Binder substitutions against a DUF1942 domain-containing protein

The target is a DUF1942 domain-containing protein.

Target sequence: MKTSPLILLLLVLPCISLQAKEPARVLDPIEKSAKHPKGVDLKLMSTDKTYGYSDQNAIKVGSKEEFGGPGAEREYLSSLLDSKGKPITFKRLASGGNSPDGKPLDIYEVTLSDGSKVILWLNMYYPKNKPAKQPAPVGFYKKKS

Starting minibinder sequence: MRRELEWFLDRIEQADSPREALAILREVKRYLARSGGDREANEQILDWFKHDALDAEEAIRARARRRRR

This is the structural model for those sequences.
Amino acid sequence: MKTSPLILLLLVLPCISLQAKEPARVLDPIEKSAKHPKGVDLKLMSTDKTYGYSDQNAIKVGSKEEFGGPGAEREYLSSLLDSKGKPITFKRLASGGNSPDGKPLDIYEVTLSDGSKVILWLNMYYPKNKPAKQPAPVGFYKKKS
Amino acid sequence: MRRELEWFLDRIEQADSPREALAILREVKRYLARSGGDREANEQILDWFKHDALDAEEAIRARARRRRR
Repeated sequence: MKTSPLILLLLVLPCISLQAKEPARVLDPIEKSAKHPKGVDLKLMSTDKTYGYSDQNAIKVGSKEEFGGPGAEREYLSSLLDSKGKPITFKRLASGGNSPDGKPLDIYEVTLSDGSKVILWLNMYYPKNKPAKQPAPVGFYKKKS
Repeated sequence: MRRELEWFLDRIEQADSPREALAILREVKRYLARSGGDREANEQILDWFKHDALDAEEAIRARARRRRR
């Protein structure tokens, strides 16, 4: 029976170390001349290739609800579309990294519609940063709120 | 600390309502505040518990949708 909470705790630590050492993959920018899908907010697209792709520039979101940070992160990620305008899926791998603000970061594996994967870094400690208002990282669209 | 954290995780996973899971999460926060441990490490532990509580809430809701088994 695999219900031990200690096993869950131990599994998190190795994932953090592995993710911190892998080469960063950053998606190509979506061309401004491309035909964009309907239902996206083109004003919420970052041009900073480090935004979301590094523990030094995590995507900052939060909630004013007590303990609402994890939900804000999932809301943000659910608001993303890949470069083909298709939904993505995501899985939290670990907490870790060396954030400039000293807060724990959450490391997400994001799976694109073509099955390829990228790593995004999120920081849930910005209560004023509503998930719907934060821009998509390079290579993603943001759904209109 | 280790045994208490294991106990908290088990209690959250066995919670019968979202309200109960949040109440347990508040107990974890108080426990860590009194523990005298490293502040950064305690923030990371609480971060993990916050995610665990959200998972438990989602599981409770999923079970409620399936209660016609």

All structures and binding outcomes here are computed predictions, not measurements.

Is the L22M variant predicted to be worse at binding the target than its parent, the starting design?

Result: No, it is about equivalent, so the parent stays. In binder helix 2, L22 only grazes F67 in a target loop. Methionine reaches the ring, but the binder's K29 loses its salt bridge to target E66, which may offset the benefit.

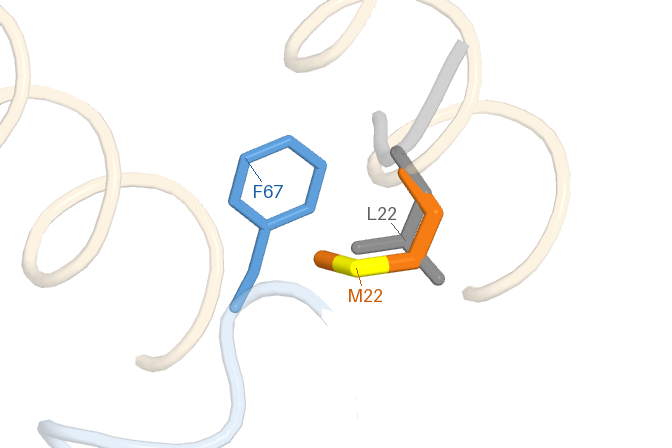
L22M beside target F67, with the old side chain gray, the new one orange and target residues blue. Throughout, dashed lines are the polar contacts of just the one model drawn; a bond that most other predictions lack is treated as absent in the text.

Gain, loss or no change in predicted binding from L22Y?

Result: A large gain, and this variant becomes the parent. Tyrosine rests against target F67, which leucine hardly reached. Methionine also made contact without helping, so the benefit may come from pairing aromatic rings while keeping the surrounding contacts.

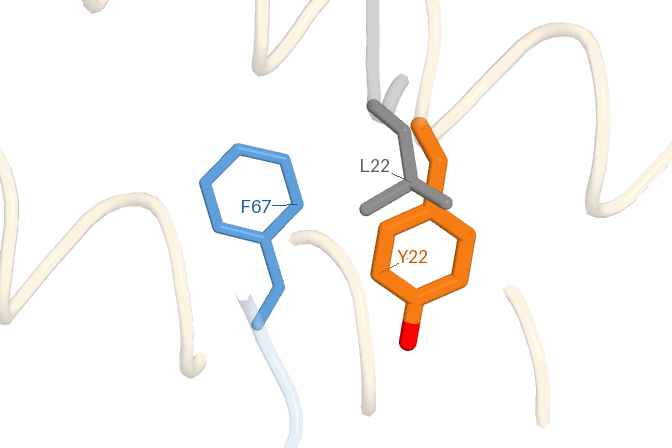
L22Y beside target F67.

Would the K50H variant be expected to bind less well than the parent?

Result: Yes, far less well. K50, in binder helix 3, lies against target F67 and P70. The histidine variant cannot be placed reliably on the target, so its contacts are unknown. A short ring may be a poor replacement for lysine's long, flexible chain.

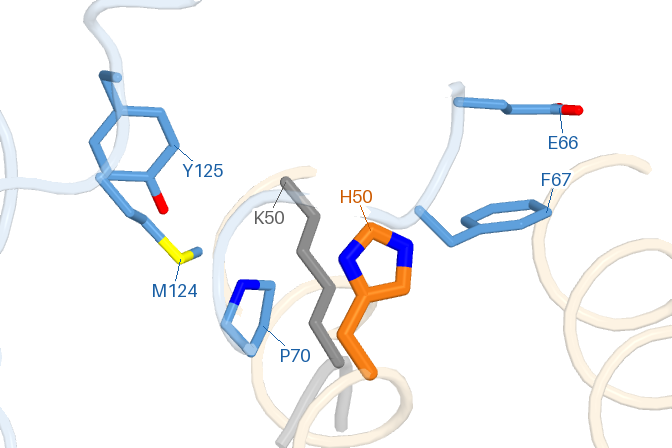
K50H with target E66, F67, P70, M124 and Y125.

Is the Y22G variant worse than the parent in predicted binding?

Result: Yes, much worse. Glycine all but gives up the contact with target F67, and binder K29 loses that ring too. Binder L9 and W48 also part from target P5 and L8. Removing the side chain probably uncovers a hydrophobic surface and loosens helix 2.

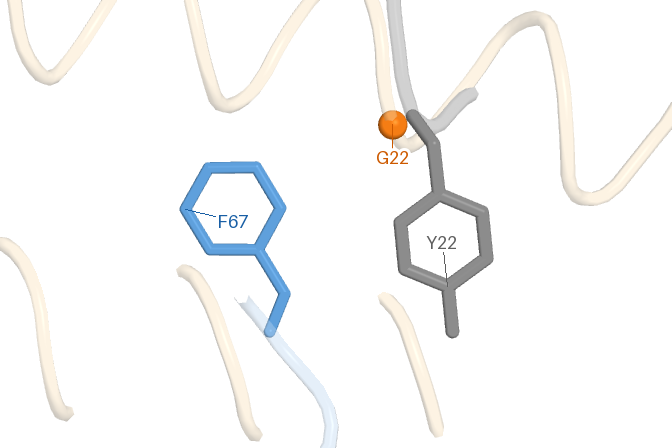
Y22G beside target F67.

Does H51W bring a predicted gain, a loss or no change?

Result: A large loss. H51, in binder helix 3, touches target P70 and hydrogen-bonds to R92 and D106 on the target's strands. Tryptophan still touches these residues and adds R74, but the hydrogen bonds disappear, and binder Q44 and D47 leave target P104. Extra bulk apparently cannot replace well-placed polar atoms.

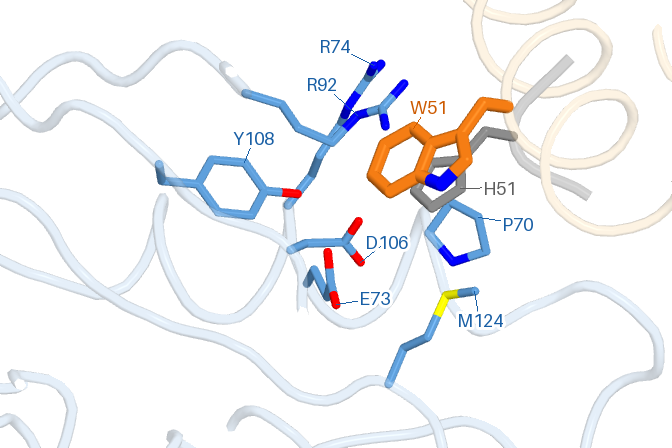
H51W with target P70, E73, R74, R92, D106, Y108 and M124.

Would the L25F variant bind less well than the parent, by prediction?

Result: Yes, by a wide margin. Both side chains meet target F67 from binder helix 2. With phenylalanine, however, binder K29 loses F67, and binder L5 and W48 lose target L6 and L8. Another ring may crowd a site that leucine already fits.

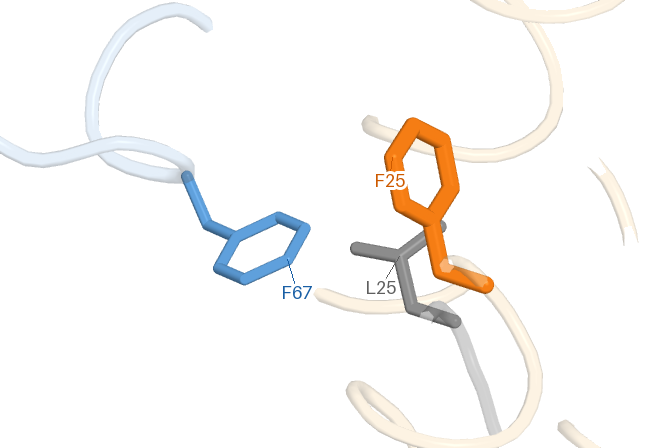
L25F beside target F67.

Is the K50I variant predicted to be a worse binder than the parent?

Result: Yes, it is worse. Isoleucine keeps lysine's contacts with target F67 and P70 and adds M124, while binder D47 loses M124. Similar contacts are evidently not enough, and the site may prefer lysine's unbranched shape or its charge.

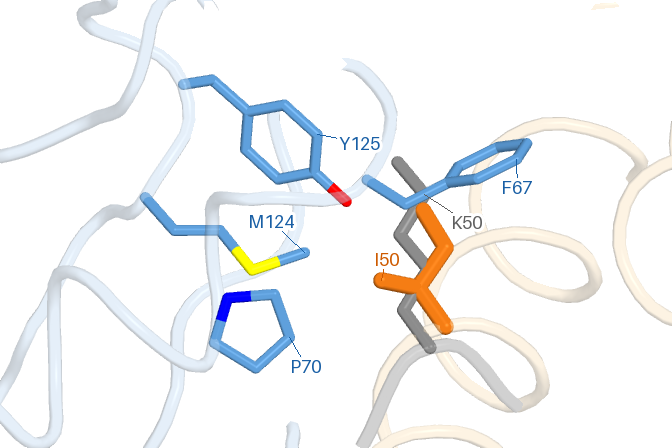
K50I with target F67, P70, M124 and Y125.

Gain, loss or no change in computed binding from L25I?

Result: A loss. Isoleucine still meets target F67, but binder L5, L9 and W48 lose their contacts near the target's N-terminus. Together with L25F, this suggests that leucine's shape matters as well as its hydrophobicity.

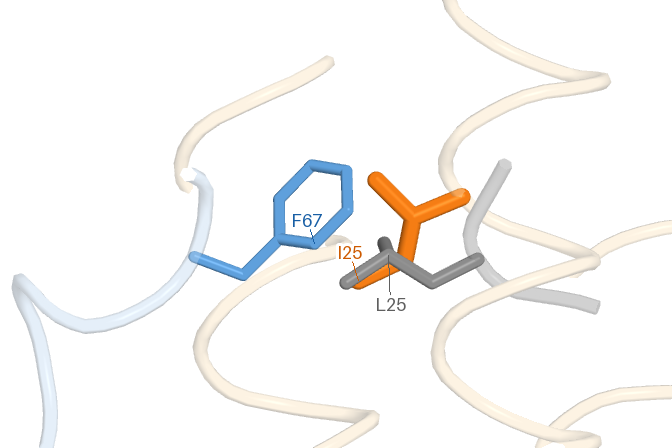
L25I beside target F67.

Would the I45P variant be expected to bind less well than the parent?

Result: Yes, less well. I45, in binder helix 3, touches target L6, whereas proline finds no lasting partner. Binder D47 also loses target P104. Proline lacks the backbone NH that a helix needs, so it may distort the helix carrying much of the interface.

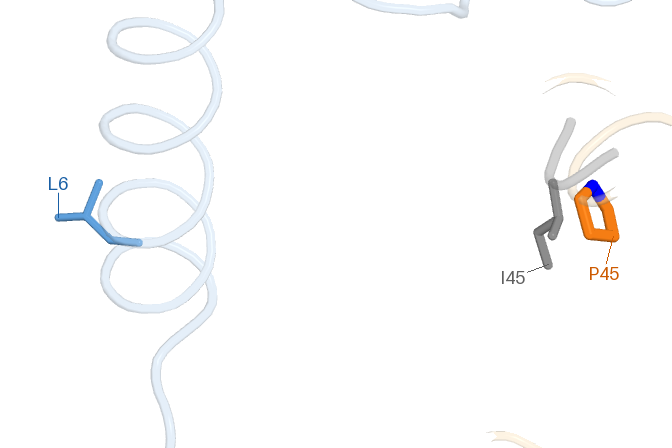
I45P beside target L6.

Is the Q44R variant worse than the parent in modelled binding?

Result: No, it is about equivalent, and the parent is kept. Q44, in binder helix 3, leans on P104 in a target loop. Arginine makes no consistent contact, which suggests that glutamine contributes little here.

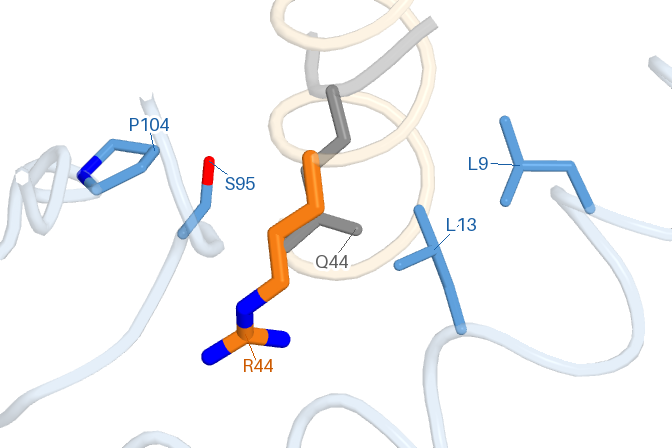
Q44R with target L9, L13, S95 and P104.

Does E6N give a predicted gain, a loss or no change?

Result: Essentially no change, so it is not carried forward. In the parent, E6 in binder helix 1 touches target S4. The shorter, neutral asparagine has no stable contact, so this edge of the interface appears to matter little.

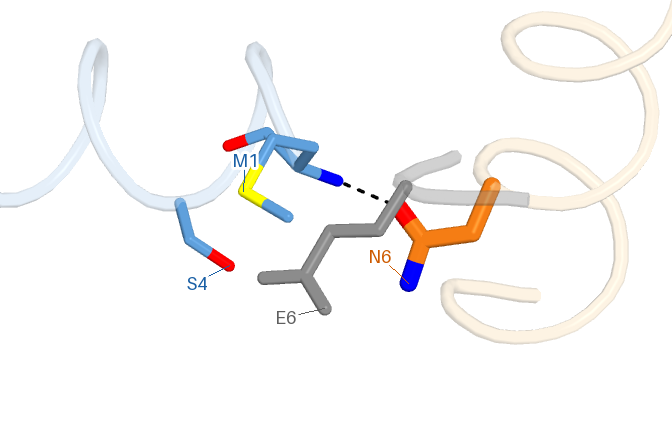
E6N with target M1 and S4.

Would the L54G variant be predicted to bind less well than the parent?

Result: Yes, much less well. L54, in binder helix 3, sits against P70 and R74 on a target helix. Glycine only brushes R74, while binder K50 loses P70 and binder D47 loses target M124. The substitution probably leaves a gap and makes the binder helix less stable.

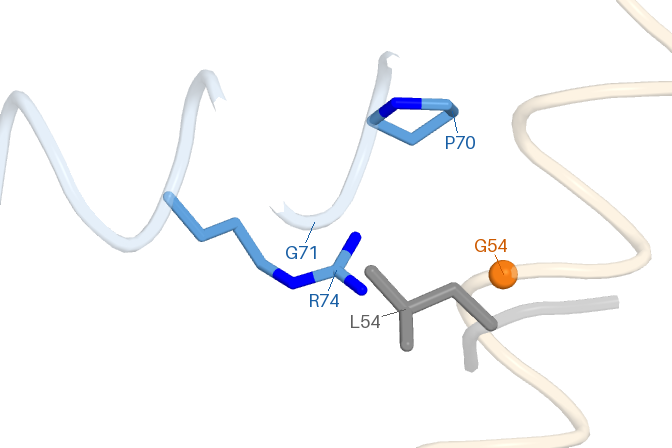
L54G with target P70, G71 and R74.

Is the H51L variant computed to be worse at binding than the parent?

Result: Yes, far worse, and no dependable binding arrangement emerges. Leucine's side chain cannot make histidine's hydrogen bonds to target R92 and D106. As with tryptophan, losing those bonds is the likely cost.

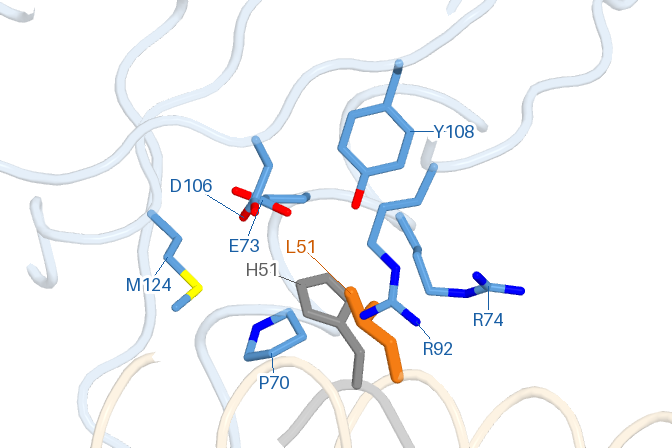
H51L with target P70, E73, R74, R92, D106, Y108 and M124.

Gain, loss or no change in predicted binding from I45L?

Result: No appreciable change, and the parent stays. Like proline, leucine gives up the contact with target L6, but it suits a helix well. The comparison suggests that I45P suffers from its backbone effect more than from the missing contact.

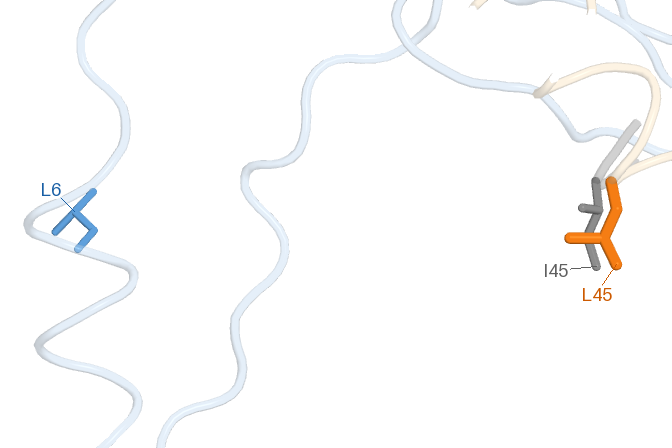
I45L beside target L6.

Would the K50Y variant be expected to bind less well than the parent?

Result: Yes, far less well, and its position on the target is uncertain. A rigid ring may not fit where lysine runs past target F67 and P70. Histidine, isoleucine and tyrosine all lack lysine's flexibility and firm positive charge, so these variants cannot separate the two explanations.

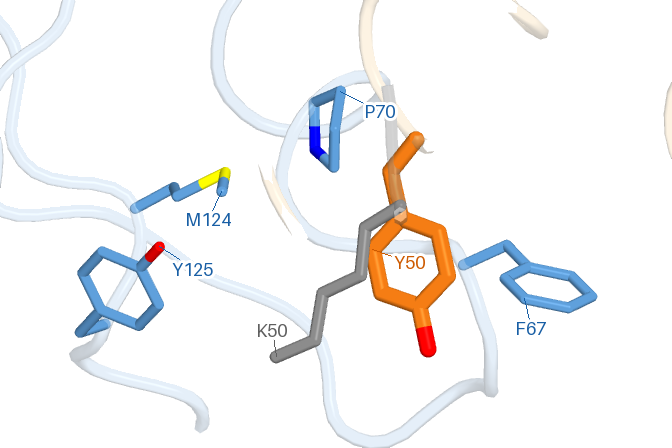
K50Y with target F67, P70, M124 and Y125.

Is the R26F variant predicted to be worse at binding than the parent?

Result: Yes, it is worse. R26, in binder helix 2, touches target F67 and forms a salt bridge with E66. Phenylalanine keeps only the F67 contact, and binder Q44 and D47 lose target P104. A positive charge probably suits the edge of this acidic loop better than a ring does.

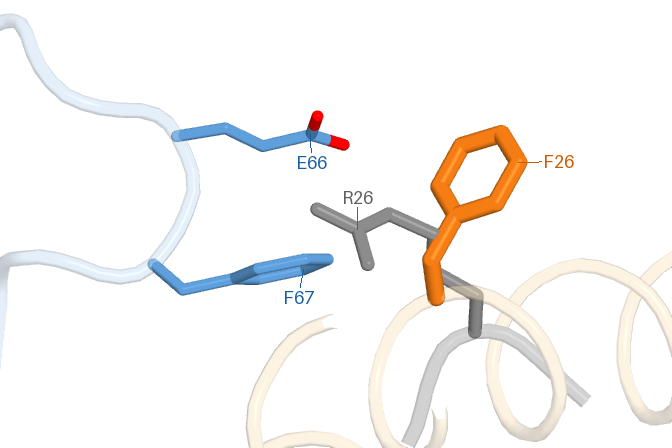
R26F with target E66 and F67.

Does D55I bring a gain, a loss or no change in modelled binding?

Result: A large loss. D55, in binder helix 3, forms a salt bridge with target R74. The isoleucine variant yields no trustworthy complex, plausibly because a nonpolar group replaces one of that arginine's charged partners.

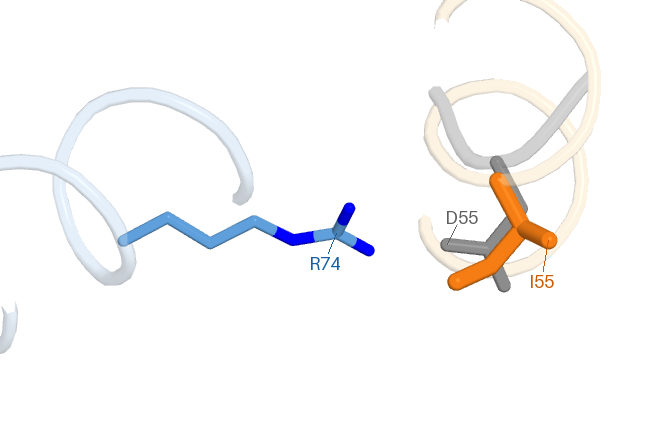
D55I beside target R74, with the variant overlaid on the parent's pose.

Would the D47H variant be predicted to bind less well than the parent?

Result: No, it would bind far better, and it becomes the parent. D47, in binder helix 3, forms a salt bridge with target R92 but sits close to the similarly charged D106. Histidine gives up the bridge and hydrogen-bonds to D106. It also keeps the contacts with target P104 and M124 and the hydrogen bond to Y125, and now lies against Y125 as well. Turning repulsion into a hydrogen bond probably outweighs the lost bridge.

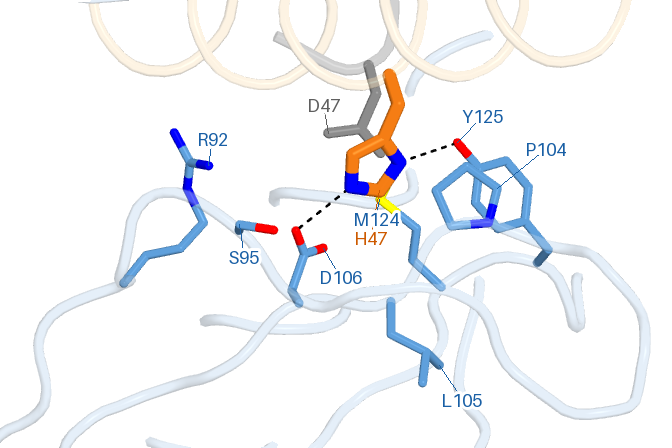
D47H with target R92, S95, P104, L105, D106, M124 and Y125.

The best design overall is L22Y+D47H, predicted to bind far better than the starting design, with a confidently modelled interface.

Final sequence: MRRELEWFLDRIEQADSPREAYAILREVKRYLARSGGDREANEQILHWFKHDALDAEEAIRARARRRRR

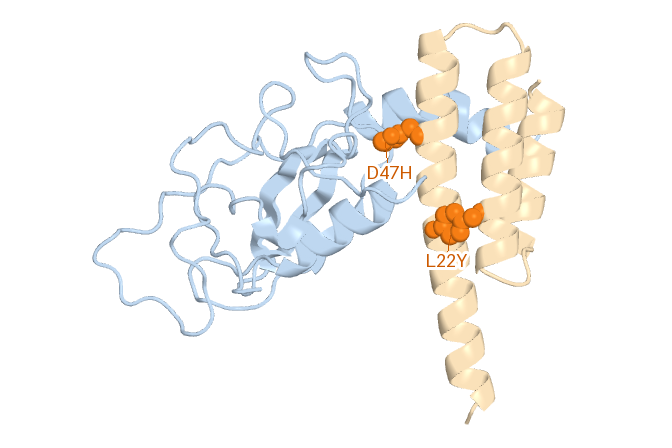
The final complex, with the target pale blue, the binder pale orange and the L22Y+D47H side chains as orange spheres.

The predictions favor a binder that engages this target through helices 2 and 3. Around target F67, they favor an aromatic ring at binder position 22, leucine at 25 and lysine at 50, with positive side chains at 26 and 29 near target E66. Histidines at binder positions 47 and 51 supply hydrogen bonds to target D106, with H47 also bonding to Y125 and H51 to R92. Target P70 and R74 call for a hydrophobic side chain such as leucine at binder position 54 and an acid at 55. Binder E58 and E43 also pair with target R74 and K103, though neither is tested by substitution.

Binder positions 6, 44 and 45 appear more tolerant, provided the helix stays intact. The predictions argue against glycine at 22 or 54, proline at 45, rings or branching near the backbone at 25 or 50, nonpolar replacements at 26, 51 or 55, and a negative charge at 47 facing target D106.